The target is a DUF1064 domain-containing protein, or possibly one domain of it: MRFGNKYGARKADCAQGHTHGSKKEAARCDVLSDLERAGKISDLEQQPKFWFAINGKPLAHKNGRRVGYTADFRYKDEQGRIVVEEVKGFAARDWPLRRAIFVALYDDLIFKEV

The starting design is a 70-residue minibinder: QNSDDILDAIIDAIEDESDVDVDDIKAKSLRYGVKDGIEYWKFVLVDDNGNIVTVRITVYVTVLSVEPEQ

A model of the two together, with the target as the first chain:
Amino acid sequence: MRFGNKYGARKADCAQGHTHGSKKEAARCDVLSDLERAGKISDLEQQPKFWFAINGKPLAHKNGRRVGYTADFRYKDEQGRIVVEEVKGFAARDWPLRRAIFVALYDDLIFKEV
Amino acid sequence: QNSDDILDAIIDAIEDESDVDVDDIKAKSLRYGVKDGIEYWKFVLVDDNGNIVTVRITVYVTVLSVEPEQ
């Protein structure tokens, strides 16, 4: 029997044929996929990337590497609003700051921690 | 998780110099500016207890080499 990888992450497959970083994420993928199939949401996307720029200037390292955030899911709800989801799990030390910057810069999105 | 050096440095500074609870912060303001020719980013952060910290992040140009014209 095999569990996640040797370094503590427990990857899990969803019924849609994807491999996710956790069982919770895989379960959420299945729920969202069912909702999309039922027409309750649309434009479901995994691992959307959001770069941080302030007044048009990227937050970046000296070598040009940009700071940003990759969420677990993005979709449109029935009202056409863009929803971004982060499945709750182990959070890196910089997550609270990364989240704070994300929600301030992308304040036209609905952000959920599920 | 890909740790980000800039974000980690901001967290270190907040923890070293303030009582702000890093785990409960929100951004009140995120600004970009130039002062004396130096670009900076300025974040005003607040925790759930109302503690406020302002962080300035600067990027310095480092000259790696200078070669004379032949």

The site centres on a hydrophobic patch formed by the target's helical Leu97, Ile101, Ala104 and Leu105 and its loop residues Ile54 and Leu59. Around it lie the target's Lys57, His61, Lys62, Arg65, Arg93 and Asp94. The binder covers the patch with its first helix and first two strands, and reaches the rim with acidic side chains.

Every structure and outcome here comes from a prediction model, so treat them as plausible estimates rather than measurements. Each mutant is built on the running best and compared with it.

We begin with D4E/I25W. The binder's Asp4, in the opening loop, hydrogen-bonds to the target's His61 and Asp94, forms a salt bridge with Arg65 and rests against Val67. Binder Ile25, in the first strand, sits on the target's Leu97. Predicted affinity decreases sharply, and the binder can no longer be placed reliably. A longer acid may upset the polar network, or tryptophan may be too bulky, but the pair cannot tell us which.

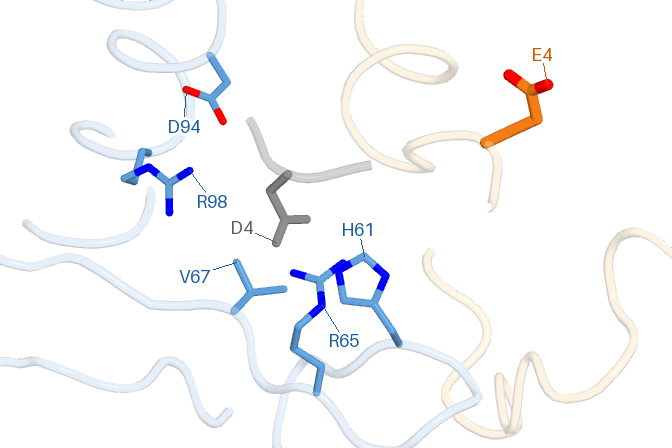
D4E, with the old side chain gray, the new one orange, and target residues His61, Arg65, Val67, Asp94 and Arg98 blue. Throughout, dashed lines are the polar contacts of just the one model drawn; the discussion ignores those that don't recur across predictions.

D12W/I25V changes a helix aspartate that pairs with the target's Arg93 and shortens the isoleucine on target Leu97. The mutant ranks lower. Trp12 lies against Arg93 without a charge to offer it, and the binder's Asp8 loses its bridge to that arginine too. Val25 leaves Leu97 and only grazes the target's Pro96 and Ala100. Both the lost charge pairing and the thinner packing could contribute.

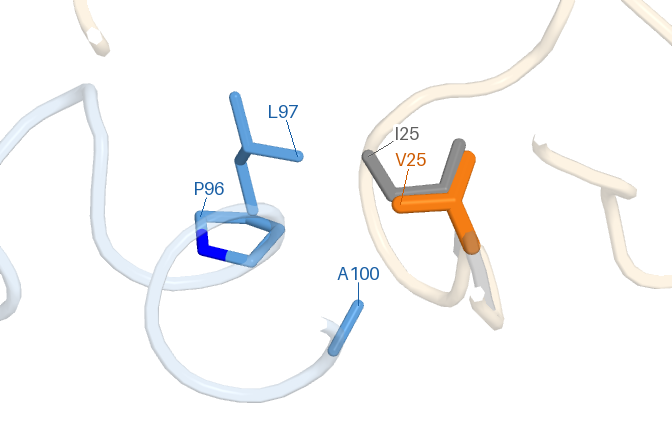
I25V beside the target's Pro96, Leu97 and Ala100.

V22I adds one carbon to a binder loop residue that just brushes the target's Pro96. The swap is predicted to be strongly deleterious, leaving no dependable binding arrangement. So marginal a contact does not explain so large an effect.

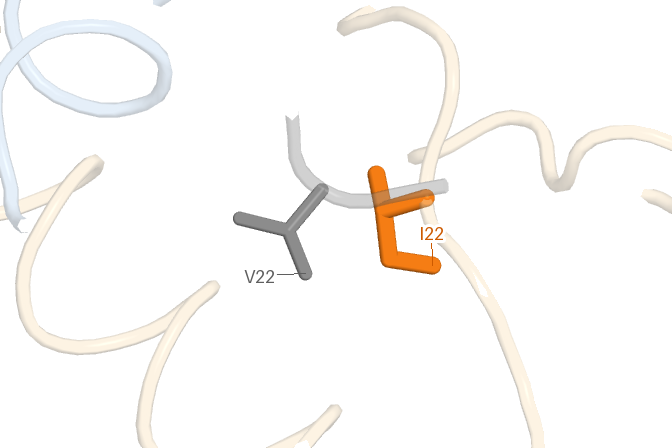
V22I on the binder.

L30I alters a first-strand leucine nestled against the target's Ile54, Ile101, Ala104 and Leu105. Predicted affinity increases, and this mutant becomes the running best. Ile30 keeps the same partners. Elsewhere, binder Ser3 gains a hydrogen bond to the backbone of target Asp94 and binder Trp41 reaches target Ala53, while binder Phe43 leaves Ile54. Isoleucine branches close to the backbone and generally suits strands, so it may steady this one while keeping the patch covered.

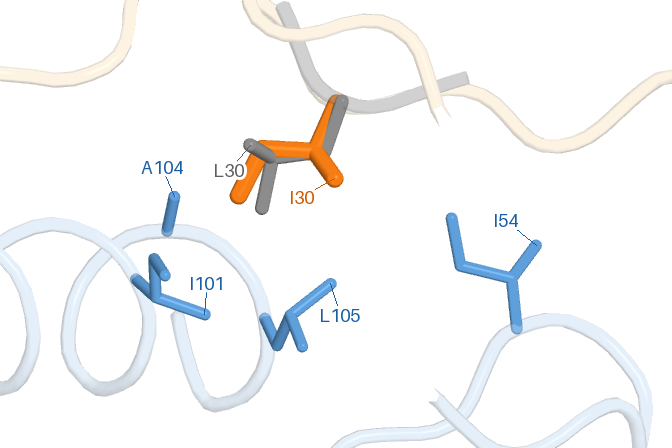
L30I among the target's Ile54, Ile101, Ala104 and Leu105.

S3R/V22K puts positive charges in two binder loops, replacing the serine bonded to target Asp94 and the valine near target Pro96. The mutant comes out far behind in the prediction, with its position on the target uncertain. The serine hydroxyl is gone, and the added charges may be unwelcome at a site already rich in arginine and lysine.

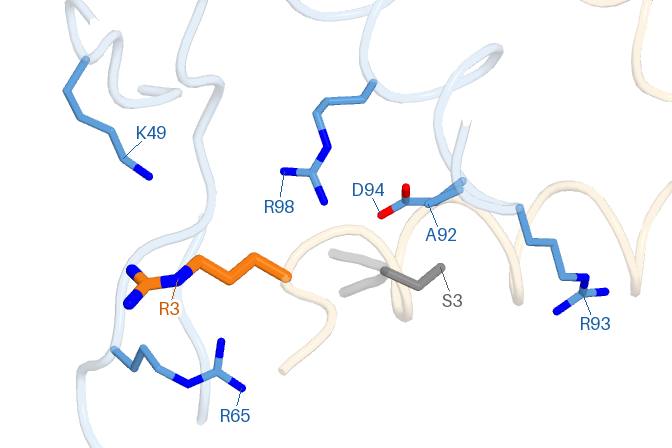
S3R with target residues including Arg65, Arg93, Asp94 and Arg98.

In I11E/Y60W, the outgoing residues are the binder's helical Ile11, which lies against the target's Arg93, Asp94 and Leu97, and a loop tyrosine that skims target Lys62. This mutant is expected to be a much weaker binder, and no convincing complex emerges. Glutamate would bring a charge up to a leucine and another acid, a plausible penalty, though the tryptophan may share the blame.

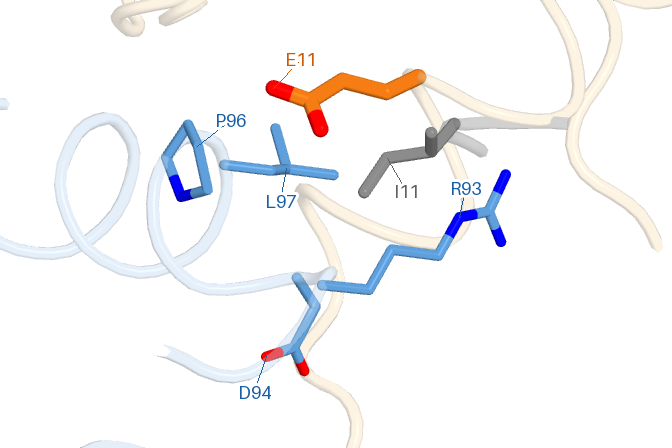
I11E next to the target's Arg93, Asp94, Pro96 and Leu97.

I11V/E39Y trims that same isoleucine and replaces the binder's second-strand Glu39, which has no consistent target partner in the running best. It ranks far lower, without a trustworthy placement. Both swaps at position 11 remove hydrophobic bulk, suggesting that the full isoleucine matters, but neither is tested alone.

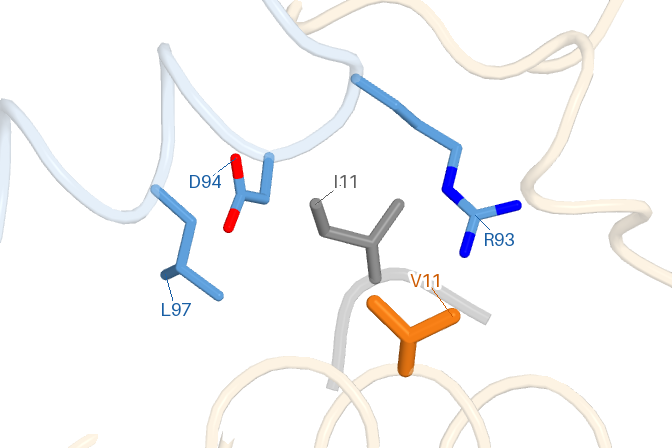
I11V facing the target's Arg93, Asp94 and Leu97.

L7A/Y60E changes the binder's helical Leu7, tucked among the target's Val67, Asp94, Leu97 and Arg98, along with the tyrosine at the edge of target Lys62. Predicted affinity decreases steeply, and the binding mode is unresolved. Alanine probably leaves a hollow where leucine spans the target's loop and helix, although the glutamate's share is unknown.

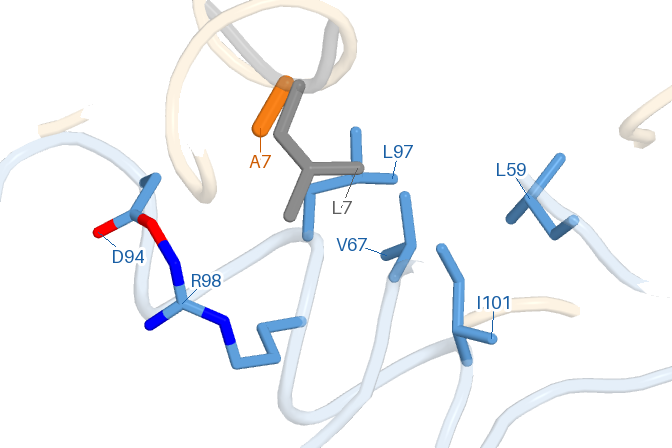
L7A amid target residues including Val67, Asp94, Leu97 and Arg98.

L7P/I10K replaces that leucine and its helix neighbour Ile10, both of which touch the target's Leu97. The pair is predicted to be highly deleterious, and no reliable contacts can be read. Proline lacks leucine's reach, which fits the alanine result, while lysine would put a charge against a nonpolar surface.

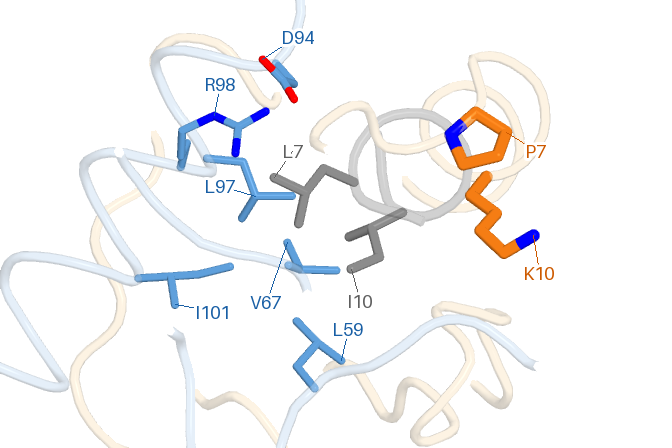
L7P/I10K with target residues including Leu59, Val67, Leu97 and Ile101.

I6P/V22I changes the first residue of the binder's helix, which leans on target His61, and revisits the valine that brushes target Pro96. The mutant comes out ahead in the prediction, so both swaps are carried forward. Each new residue keeps its predecessor's contact. Binder Ile25 gains target Pro96 and binder Trp41 gains target Phe52, while the opening loop loses hydrogen bonds and brings its Asp5 near the like-charged target Asp94.

Proline often fits well at the start of a helix and may help fix its geometry. Still, V22I fared very badly alone in the starting design, and the contacts do not reveal whether Pro6, Ile30 or both account for the difference.

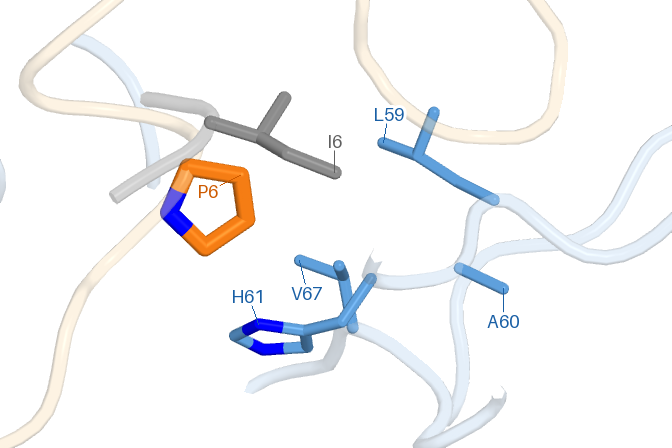
I6P beside the target's Leu59, Ala60, His61 and Val67.

K26Y/V61L replaces a first-strand lysine in glancing contact with target Ala100 and a loop valine resting on target Leu59 and Ala60. The pair is predicted to be neutral and is not kept. Both new side chains have the same partners as before, and a backbone hydrogen bond gained elsewhere may offset another that is lost.

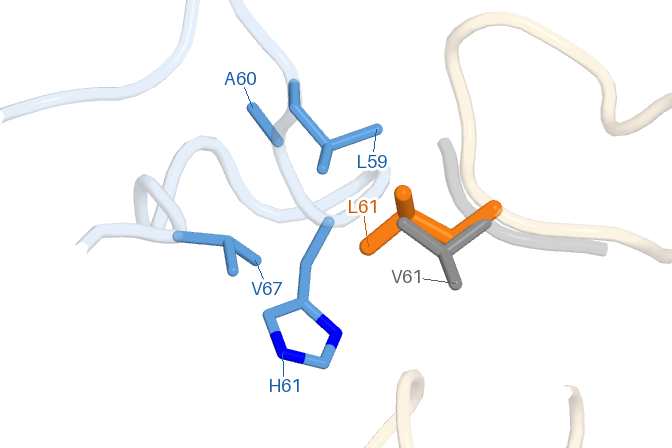
V61L near the target's Leu59, Ala60, His61 and Val67.

V61M/T62I changes that valine again, together with the adjacent binder Thr62, which makes no lasting target contact. Predicted affinity is about unchanged, and the running best stands. Met61 keeps the valine's partners and extends to target Val67, while Ile62 stays unengaged. As with leucine, a larger hydrophobic side chain at 61 seems to add little.

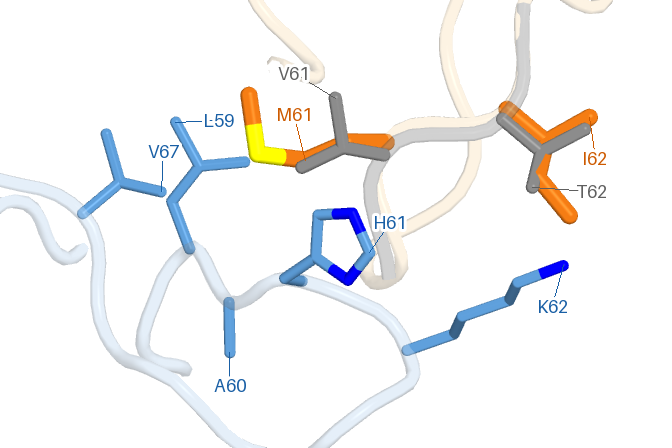
V61M/T62I with the target's Leu59, Ala60, His61, Lys62 and Val67.

D4Q/D23Y replaces two acids in the binder's loops. Asp4 now only grazes the target's His61 and Arg65, and Asp23 lightly touches the target's Pro96 and Arg99. The mutant ranks far lower and finds no well-defined position. Such faint contacts hardly explain this, though losing negative charge near a basic site may matter. Charge cannot account for the earlier mutant containing D4E, so aspartate's short shape might count too.

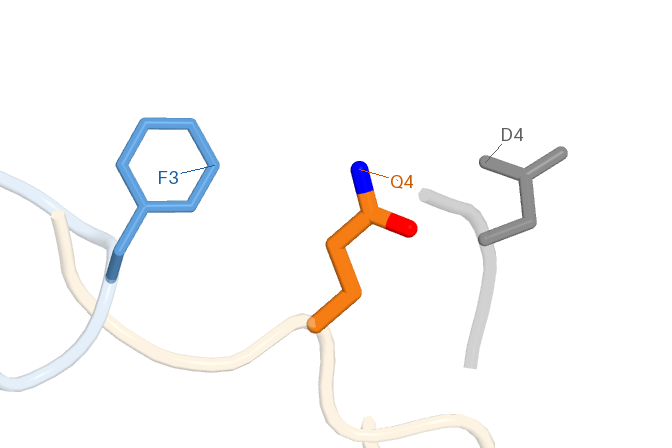
D4Q with the target's Phe3.

D8E/W41F lengthens the binder's helical Asp8, currently close to the like-charged target Asp94, and shrinks its second-strand Trp41, which spreads over the target's Phe52, Ala53, Ile54, Pro58, Leu59 and Leu105. The mutant is expected to be a stronger binder and takes over as the running best. Glu8 forms a salt bridge with target Arg93 while remaining near Asp94. Phe41 covers a smaller area, on the target's Ile54, Lys57 and Leu59, and the binder's opening loop gains packing against target His61 and Lys62. The acid's longer reach, a neater fit for the ring, or both may outweigh the contacts lost.

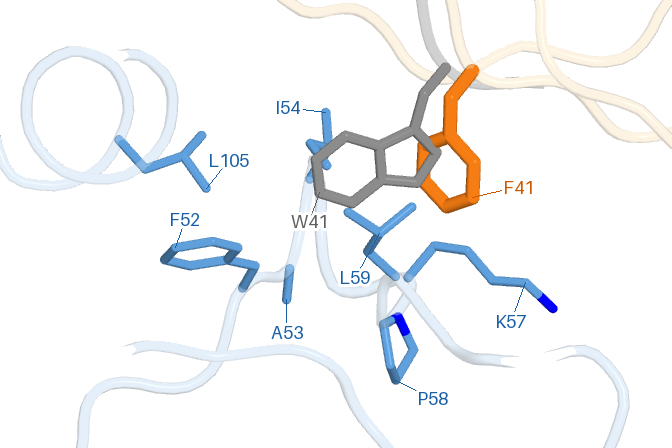
W41F against target residues including Phe52, Ile54, Lys57 and Leu59.

I57Y/V59Y puts tyrosines in the binder's third strand and the following loop, where the old residues skim target Leu59 and Lys62, respectively. It comes out level in the prediction, and neither swap is retained. Tyr57 settles on Leu59, and Tyr59 on the target's His61 and Lys62. However, binder Pro6 loses Leu59, and binder Glu39 loses the salt bridge it makes with target Lys57 in the running best. The gains and losses may simply cancel.

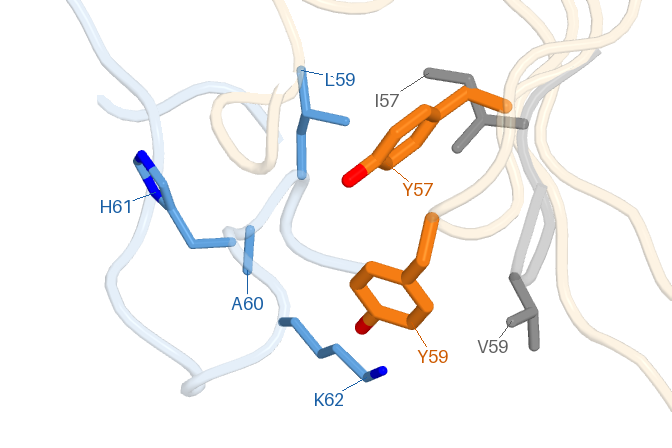
I57Y/V59Y alongside the target's Leu59, Ala60, His61 and Lys62.

T58S/Y60D changes a third-strand threonine and a loop tyrosine, neither of which now touches the target consistently. The pair is predicted to be beneficial and is kept. Ser58 still has no steady partner, and Asp60 only just reaches target Lys62. Elsewhere, the binder's Leu7, Tyr32 and Val61 gain contact with the target's Asp94, Asn55 and His61, respectively, while binder Asp23 loses a backbone hydrogen bond to target Arg99. An acid near lysine may help, but the direct contacts explain little, and the earlier mutant pairing Y60E with L7A fell far behind.

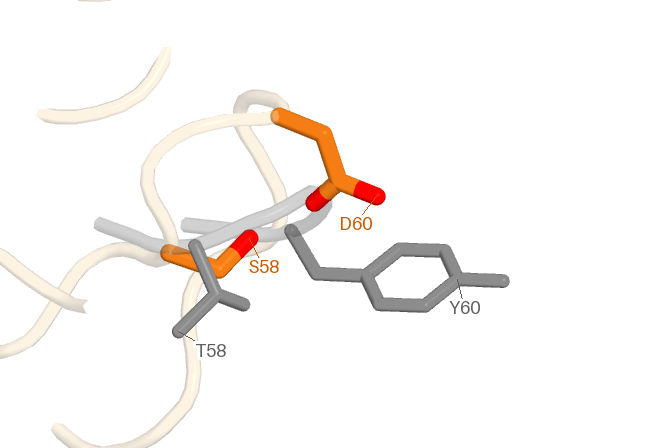
T58S/Y60D on the binder.

The overall best design carries I6P/D8E/V22I/L30I/W41F/T58S/Y60D and ranks far higher than the start in the prediction. Its sequence is: QNSDDPLEAIIDAIEDESDVDIDDIKAKSIRYGVKDGIEYFKFVLVDDNGNIVTVRISVDVTVLSVEPEQ

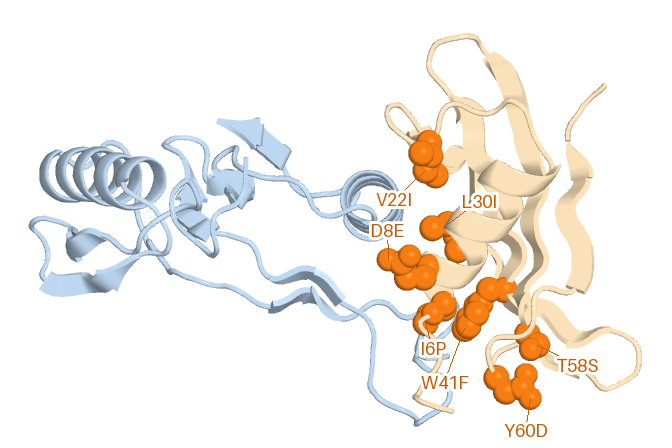
The final complex, with the target pale blue, the binder pale orange, and side chains that differ from the start as orange spheres.

For this target, the predictions favor a hydrophobic centre with an acidic border. The binder's Leu7, Ile10, Ile11, Ile25 and Leu45 gather around target Leu97. A branched isoleucine at binder position 30 covers the target's Ile54, Ile101, Ala104 and Leu105, and is the only gain traced to a single swap. The binder's aromatic Tyr32, Phe41 and Phe43 line the target loop from Ile54 to Leu59, with binder Pro6 starting the helix beside target His61. At the border, the binder's Glu8, Asp12 and Glu15 pair with target Arg93, and its Glu39 with target Lys57.

Judging mostly from paired swaps, the predictions disfavor shrinking or charging the binder residues around target Leu97, putting tryptophan at position 25, removing acids, or adding positive charge to the nearby loops. Extra bulk at binder positions 57, 59 and 61 brings no clear predicted benefit. Loop positions 4 and 22 call for caution, and position 22 shows why: the same small swap can appear in a much lower-ranked design or a higher-ranked one, depending on the rest of the binder.